# Interface changes in a minibinder against a halobacterial output domain

The target is the Halobacterial output domain-containing protein, from Halobacteria.

Target sequence: MNSLEPTADVDTADEQLSMAVVDLVARTSDTDPVELEPLYDAIDPDLLDSLPAEAGFTSLEFAYHGYIVTVTATGESVEVTLEDGGGSADESTDTRIDSSP

Starting binder sequence: PPPYYLELRKIGPNEWVSVEDINMTIFLRRLSPDSLEFIITFRVITKKGKPVEIRITLIEKSFEEAKRKLIRIRNRVRKLAQ

In silico complex, binder last:
């Protein structure tokens, strides 16, 4: 279990991907699931639950509750990974004084 | 086959983009003679005025094999704007 990269490995035969996404986001943000933005405001949950079964599916990326959620096909299952949803904190650009003299 | 579903513009040796739909951009990249990568980006303004972006990547052998999936996916994503 890797707290630096919030990740869940989802067996879609046993678990709905939409539920796994909400659970991972809630845990990662230390937020009660009922306090999260409704998933259907970010993506159709039926699309999310059915898309990994499509032949050729490789990945899906969408913004949800301040994260960039990435779902990646891993053969028999999918991996859900969260990234912070933008330029909020990496500061790599902030510390760069400027590159133009 | 749809009468016309894409207007492709070449942007690199093995890369094209479709700009037919303000809410949907399709980026295509040839990975091999029989393998095309489709990166579909949907940009939708929800009923609450919130912009959302959804990106889906599929690997298909041809446009024909992707076509039915693209239409179904587009219809589902457009529900966010209703």

All structures and binding outcomes described here are computed predictions rather than measurements.

## The binder's helix and pairing strand

Versus the starting design, K69N/R76P is predicted to bind about equally well and is not kept. In the binder's helix, N69 loses the lysine's hydrogen bond to the target's A55 backbone and only grazes target E54. P76 still rests against target D44 and L47 but cannot form the arginine's salt bridge with D44. Neither polar link appears essential.

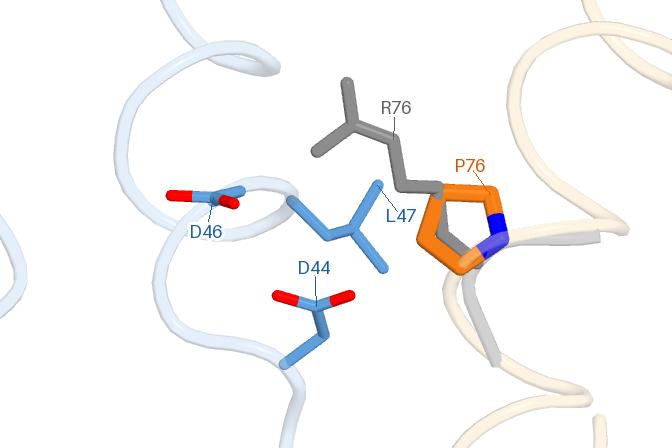
R76P beside target D44, D46 and L47, with the old side chain gray, the new one orange and target residues blue. Only one of the repeated predictions is pictured each time, with dashes for its possible hydrogen bonds; a bond that most other predictions lack is treated as absent in the text.

The L58M/I73L mutant brings no predicted gain or loss and is set aside. On the binder strand that pairs with the target, M58 keeps the contact with target F57 and adds G56. In the helix, L73 largely withdraws from target L47 and L51, and L80 loses target A42. These conservative hydrophobic exchanges seem tolerated together.

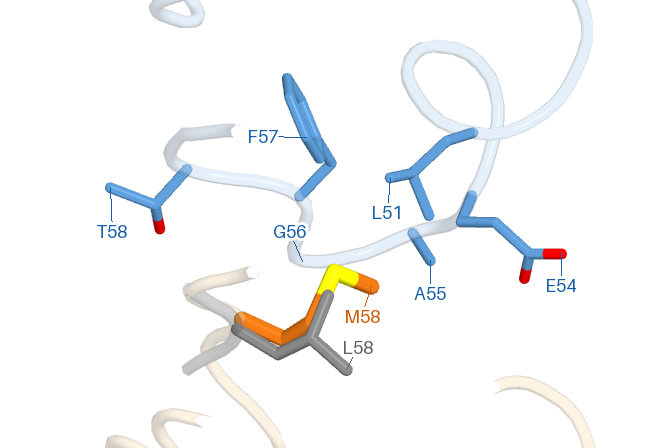
L58M with target L51 and the stretch from E54 to T58.

The predicted interface of K50E/I54Y is worse than that of the starting design, still the current lead. Reversing the charge at binder position 50 removes a salt bridge with target E37. Y54 keeps target I43, reaches A42 and F62, and hydrogen-bonds to the A42 backbone, while several helix contacts rearrange. Either the lost charge pair or the ring's bulk could be responsible.

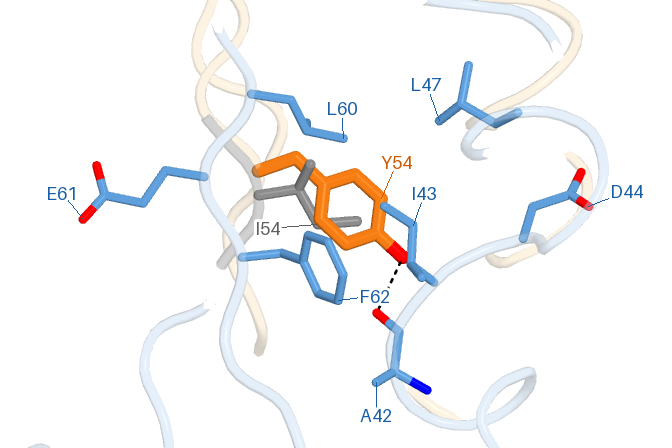
I54Y among target residues including A42, I43 and F62.

With I56K/R76L, the binder is expected to bind far less readily, and no reliable complex is modelled. In the current lead, binder I56 lies against target L51 and L60, and binder R76 pairs with target D44. Burying a charge between leucines is the likelier problem, since the proline mutant tolerates losing the salt bridge, but neither change is tested alone.

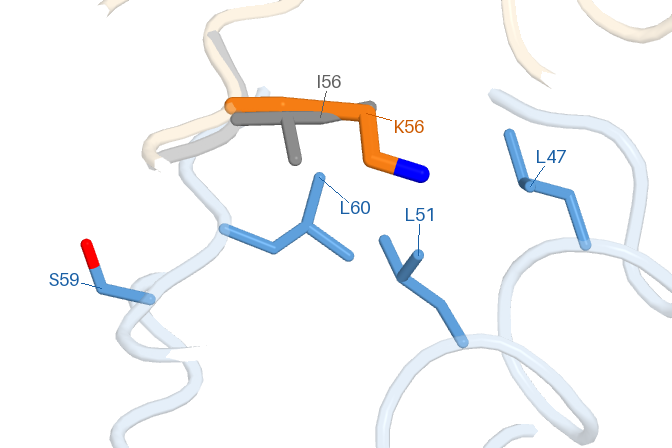
I56K laid onto the earlier design's pose, with target L47, L51, S59 and L60.

Versus the current lead, A66L/V77I is predicted to bind better, and both changes are carried forward. Binder V77 only brushes target L47, whereas isoleucine, one carbon larger, settles against it. Binder position 66 has no persistent target contact before or after. Fuller hydrophobic packing may help, as may an effect of L66 within the binder.

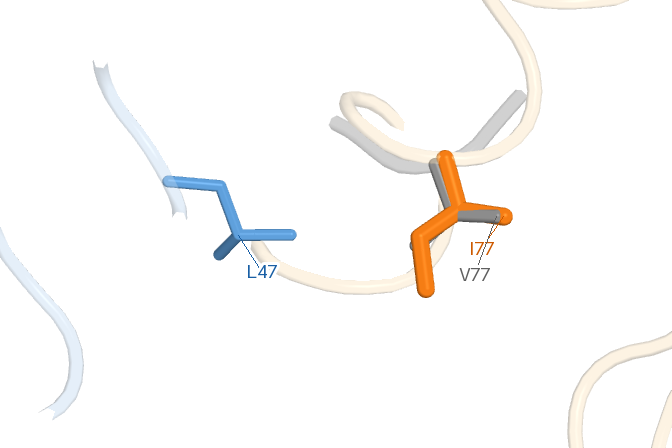
V77I next to target L47.

The E60F/L80M mutant is dropped, as its predicted binding is worse. Binder position 60 only skims target A55 with either side chain. Near the helix end, M80 exchanges the leucine's contacts with target D41 and A42 for I43 and D44. Binder L58 gains target G56, but K69 loses its hydrogen bond to target A55, so the helix may sit less well.

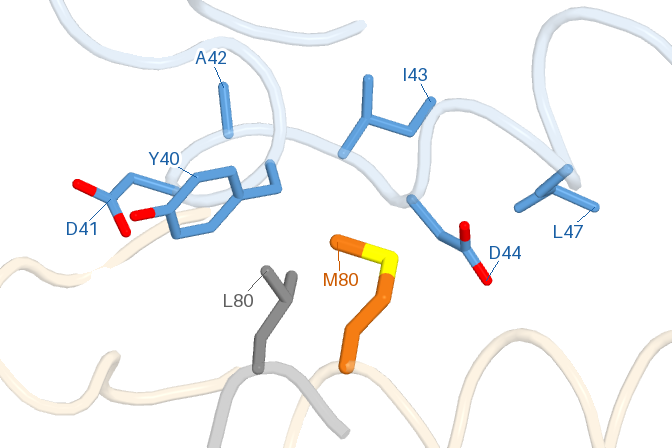
L80M with target Y40 to D44 and L47.

## Strand pairing and the surface around target L47

The modelled interface of R55A is about as good as that of the current lead, which stays unchanged. Alanine gives up the salt bridge to target E61 but preserves the backbone hydrogen bond to that residue, and binder K69 loses contact with target E54. At position 55, the side-chain charge appears dispensable.

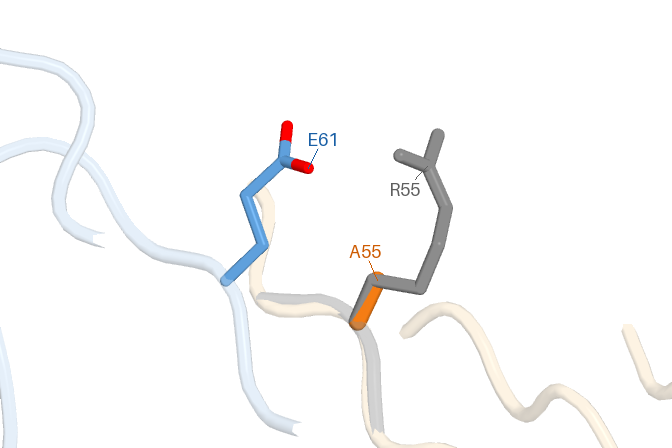
R55A opposite target E61.

With I59T/I77H, the binder is predicted to engage the target far less readily and cannot be placed on it with confidence. In the current lead, binder I59 bonds through its backbone to target G56, and binder I77 meets target L47. Both replacements are more polar and might disturb the interface or the binder's fold; their effects cannot be separated.

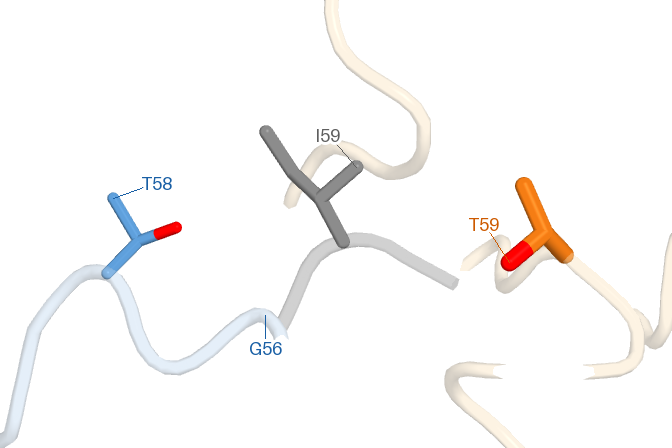
I59T laid onto the earlier design's pose, with target G56 and T58.

Versus the current lead, R76K binds better in the prediction and is kept. Lysine stays against target D44 and L47, trading the D44 salt bridge for a hydrogen bond to target S50, while binder K69 loses contact with target E54. The gain belongs to this single change, perhaps because lysine fits here more easily than arginine's broad guanidinium group.

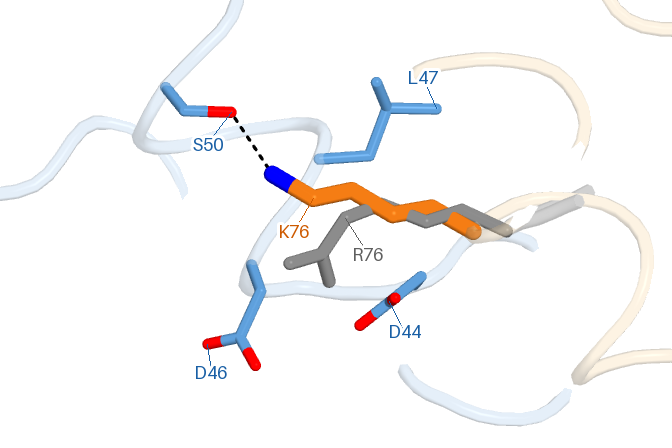
R76K with target D44, D46, L47 and S50.

The I59F/I73E mutant is predicted to bind worse and is dropped. Binder F59 loses the backbone bond to target G56, and E73 replaces contacts with target L47 and L51 with a negative charge near target E54. The binder shifts: its E53 takes over from R55 in pairing with target E61, and its I54 moves from target I43 to L51 and L60. Charge repulsion and slipped strand pairing are both plausible costs.

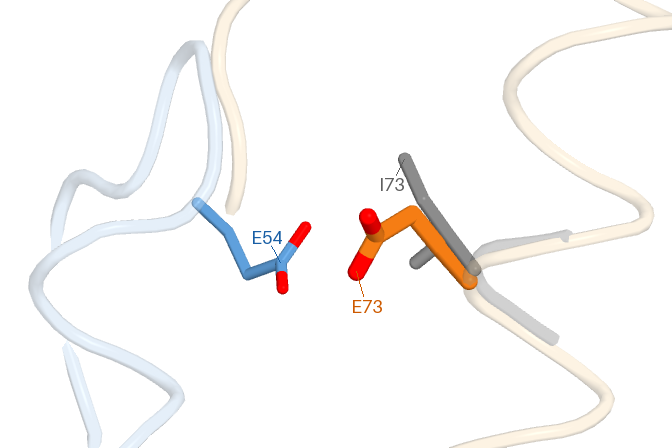
I73E near target E54, with the old binder laid onto the new pose.

## The acidic rim and the helix face

The computed interface of K50R/E60D is far worse than that of the current lead. Both changes conserve charge: binder R50 retains the salt bridge with target E37, and D60, like the glutamate, makes only glancing contact with target A55. The contacts do not explain this large loss.

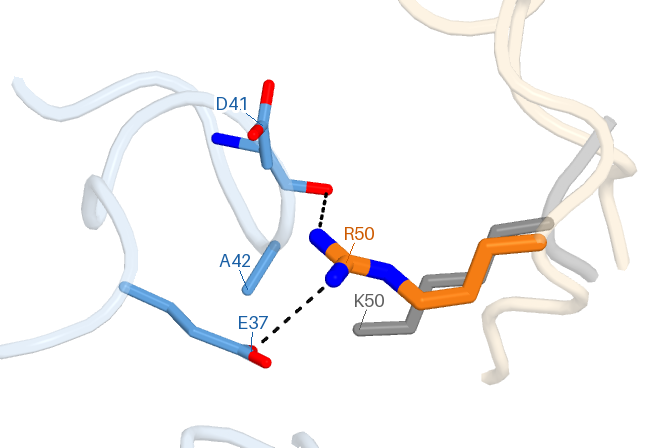
K50R with target E37, D41 and A42.

With I73Y, the binder is expected to bind much as before, and the change is not kept. Tyrosine preserves the contacts with target L47 and L51 and adds packing and a hydrogen bond to target E54. Binder K69 regains E54 too, but binder I56 loses target L60. The site seems to accommodate a ring without net benefit.

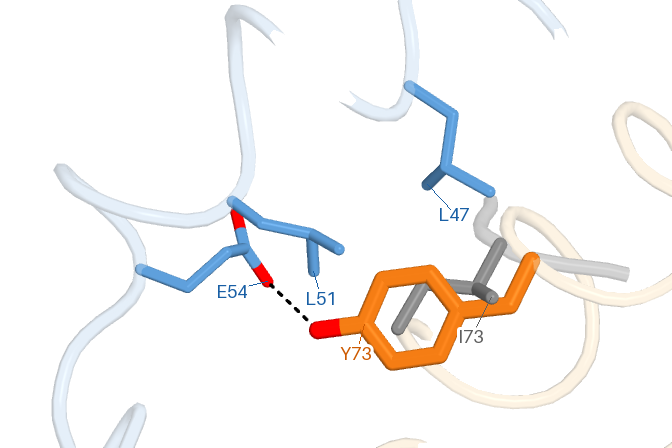
I73Y with target L47, L51 and E54.

Versus the current lead, K48L/L80V is predicted to bind worse. Leucine at binder loop position 48 forfeits the salt bridge with target D41 and finds no lasting contact instead. The shorter V80 keeps target I43 but no longer reaches A42. Both changes thin the coverage of one target segment, and either could account for the decline.

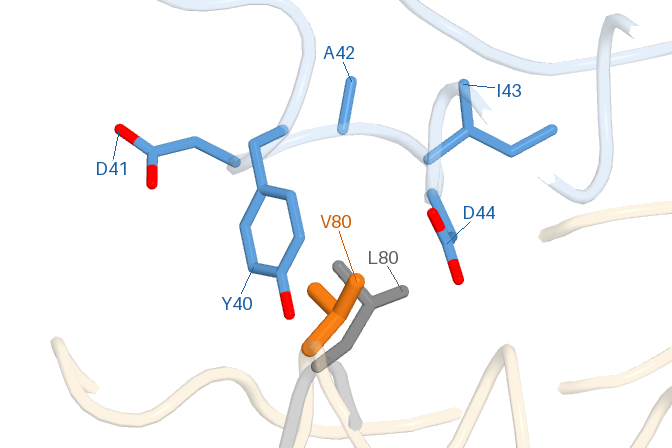
L80V with target Y40 to D44.

The L36R/R55K mutant is predicted to bind better and becomes the current lead. Binder position 36, in a loop, makes no sustained target contact with either residue. K55 keeps the backbone bond to target E61 but loses the salt bridge. No new contact explains the gain, and neither change can be credited alone.

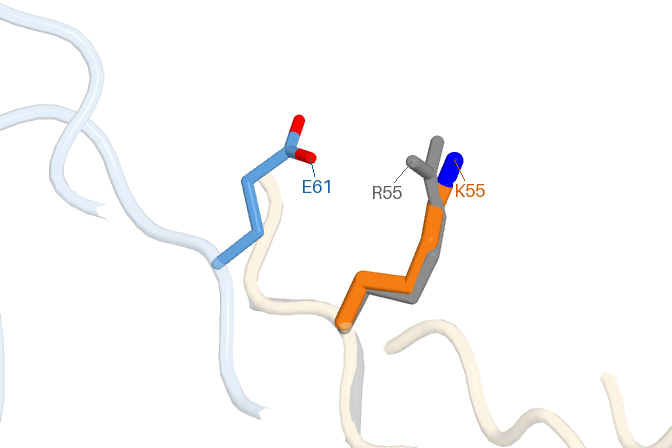
R55K opposite target E61.

The predicted interface of K76F roughly equals that of the current lead, so lysine stays. By this stage, binder K76 contacts only target L47; phenylalanine retains that contact and adds target D46. Neither a positive charge here nor the earlier bond to target S50 therefore seems necessary.

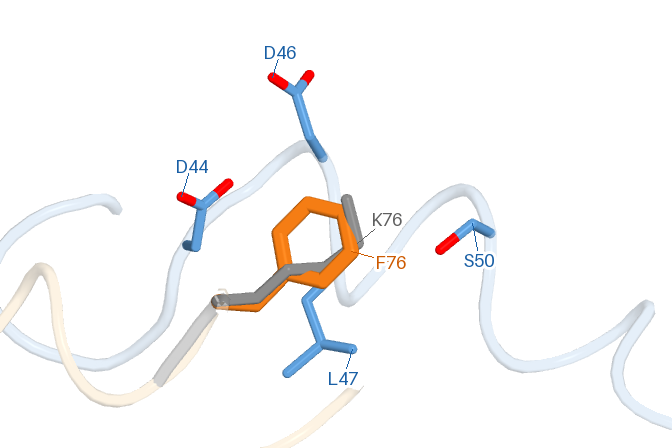
K76F with target D44, D46, L47 and S50, with the old binder laid onto the new pose.

With the reversion I77V, the binder is expected to bind about as before, and isoleucine is retained. Valine again makes only marginal contact with target L47. The closer packing of I77 thus matters little in this background, which suggests, without proving it, that A66L contributes to the earlier gain.

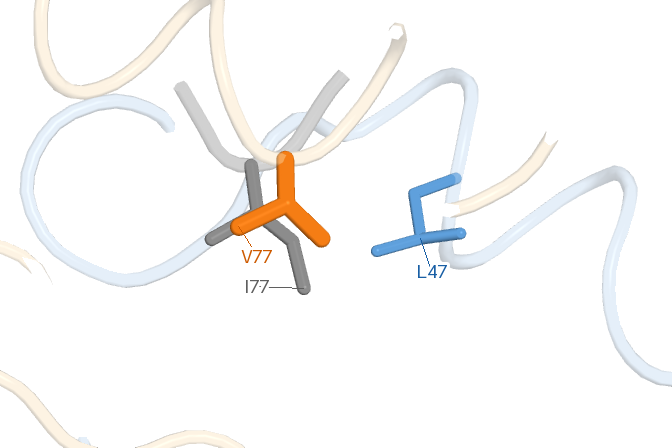
I77V next to target L47.

## The complete interface

The best design carries L36R/R55K/A66L/R76K/V77I. It is predicted to bind far better than the starting design, and its interface is modelled with confidence.

Final binder sequence: PPPYYLELRKIGPNEWVSVEDINMTIFLRRLSPDSREFIITFRVITKKGKPVEIKITLIEKSFEELKRKLIRIRNKIRKLAQ

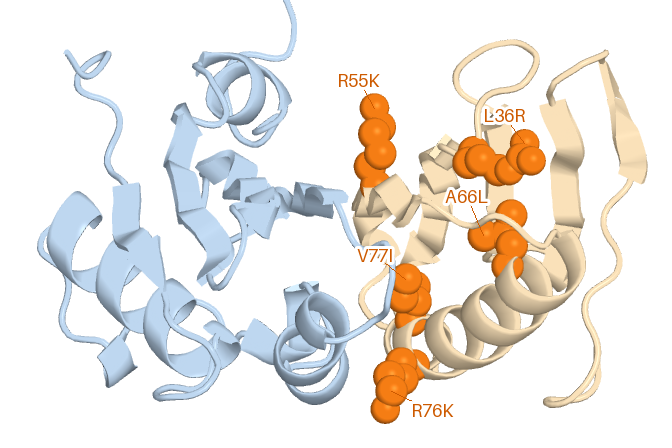
The final complex, with the target pale blue, the binder pale orange and side chains that differ from the start as orange spheres.

The predictions favor a binder strand whose positions 55, 57 and 59 pair through the backbone with target E61, T58, S59 and G56. Between these, hydrophobic binder residues I54, I56 and L58 cover target I43, L51, L60 and F57, while binder T57 adds a hydrogen bond to target S59. Position 55 needs no salt bridge.

On the binder's helix, they favor nonpolar surface facing target L47: isoleucine, leucine or tyrosine at 73, lysine or phenylalanine at 76, and isoleucine or valine at 77. Leucine at 80 covers target D41 to I43. At the rim, binder K48, R72 and K79 complement target D41, E54 and D44, although R72 and K79 are never varied. Binder R36 and L66 accompany predicted gains without steady contact with the target.

The predictions disfavor mutants that put a charge at binder position 56 or 73, replace I59 or L80, or alter K48, K50 or E60, even conservatively in the case of the last two. Each of these warnings comes from paired changes, so it marks a risk without establishing a single cause.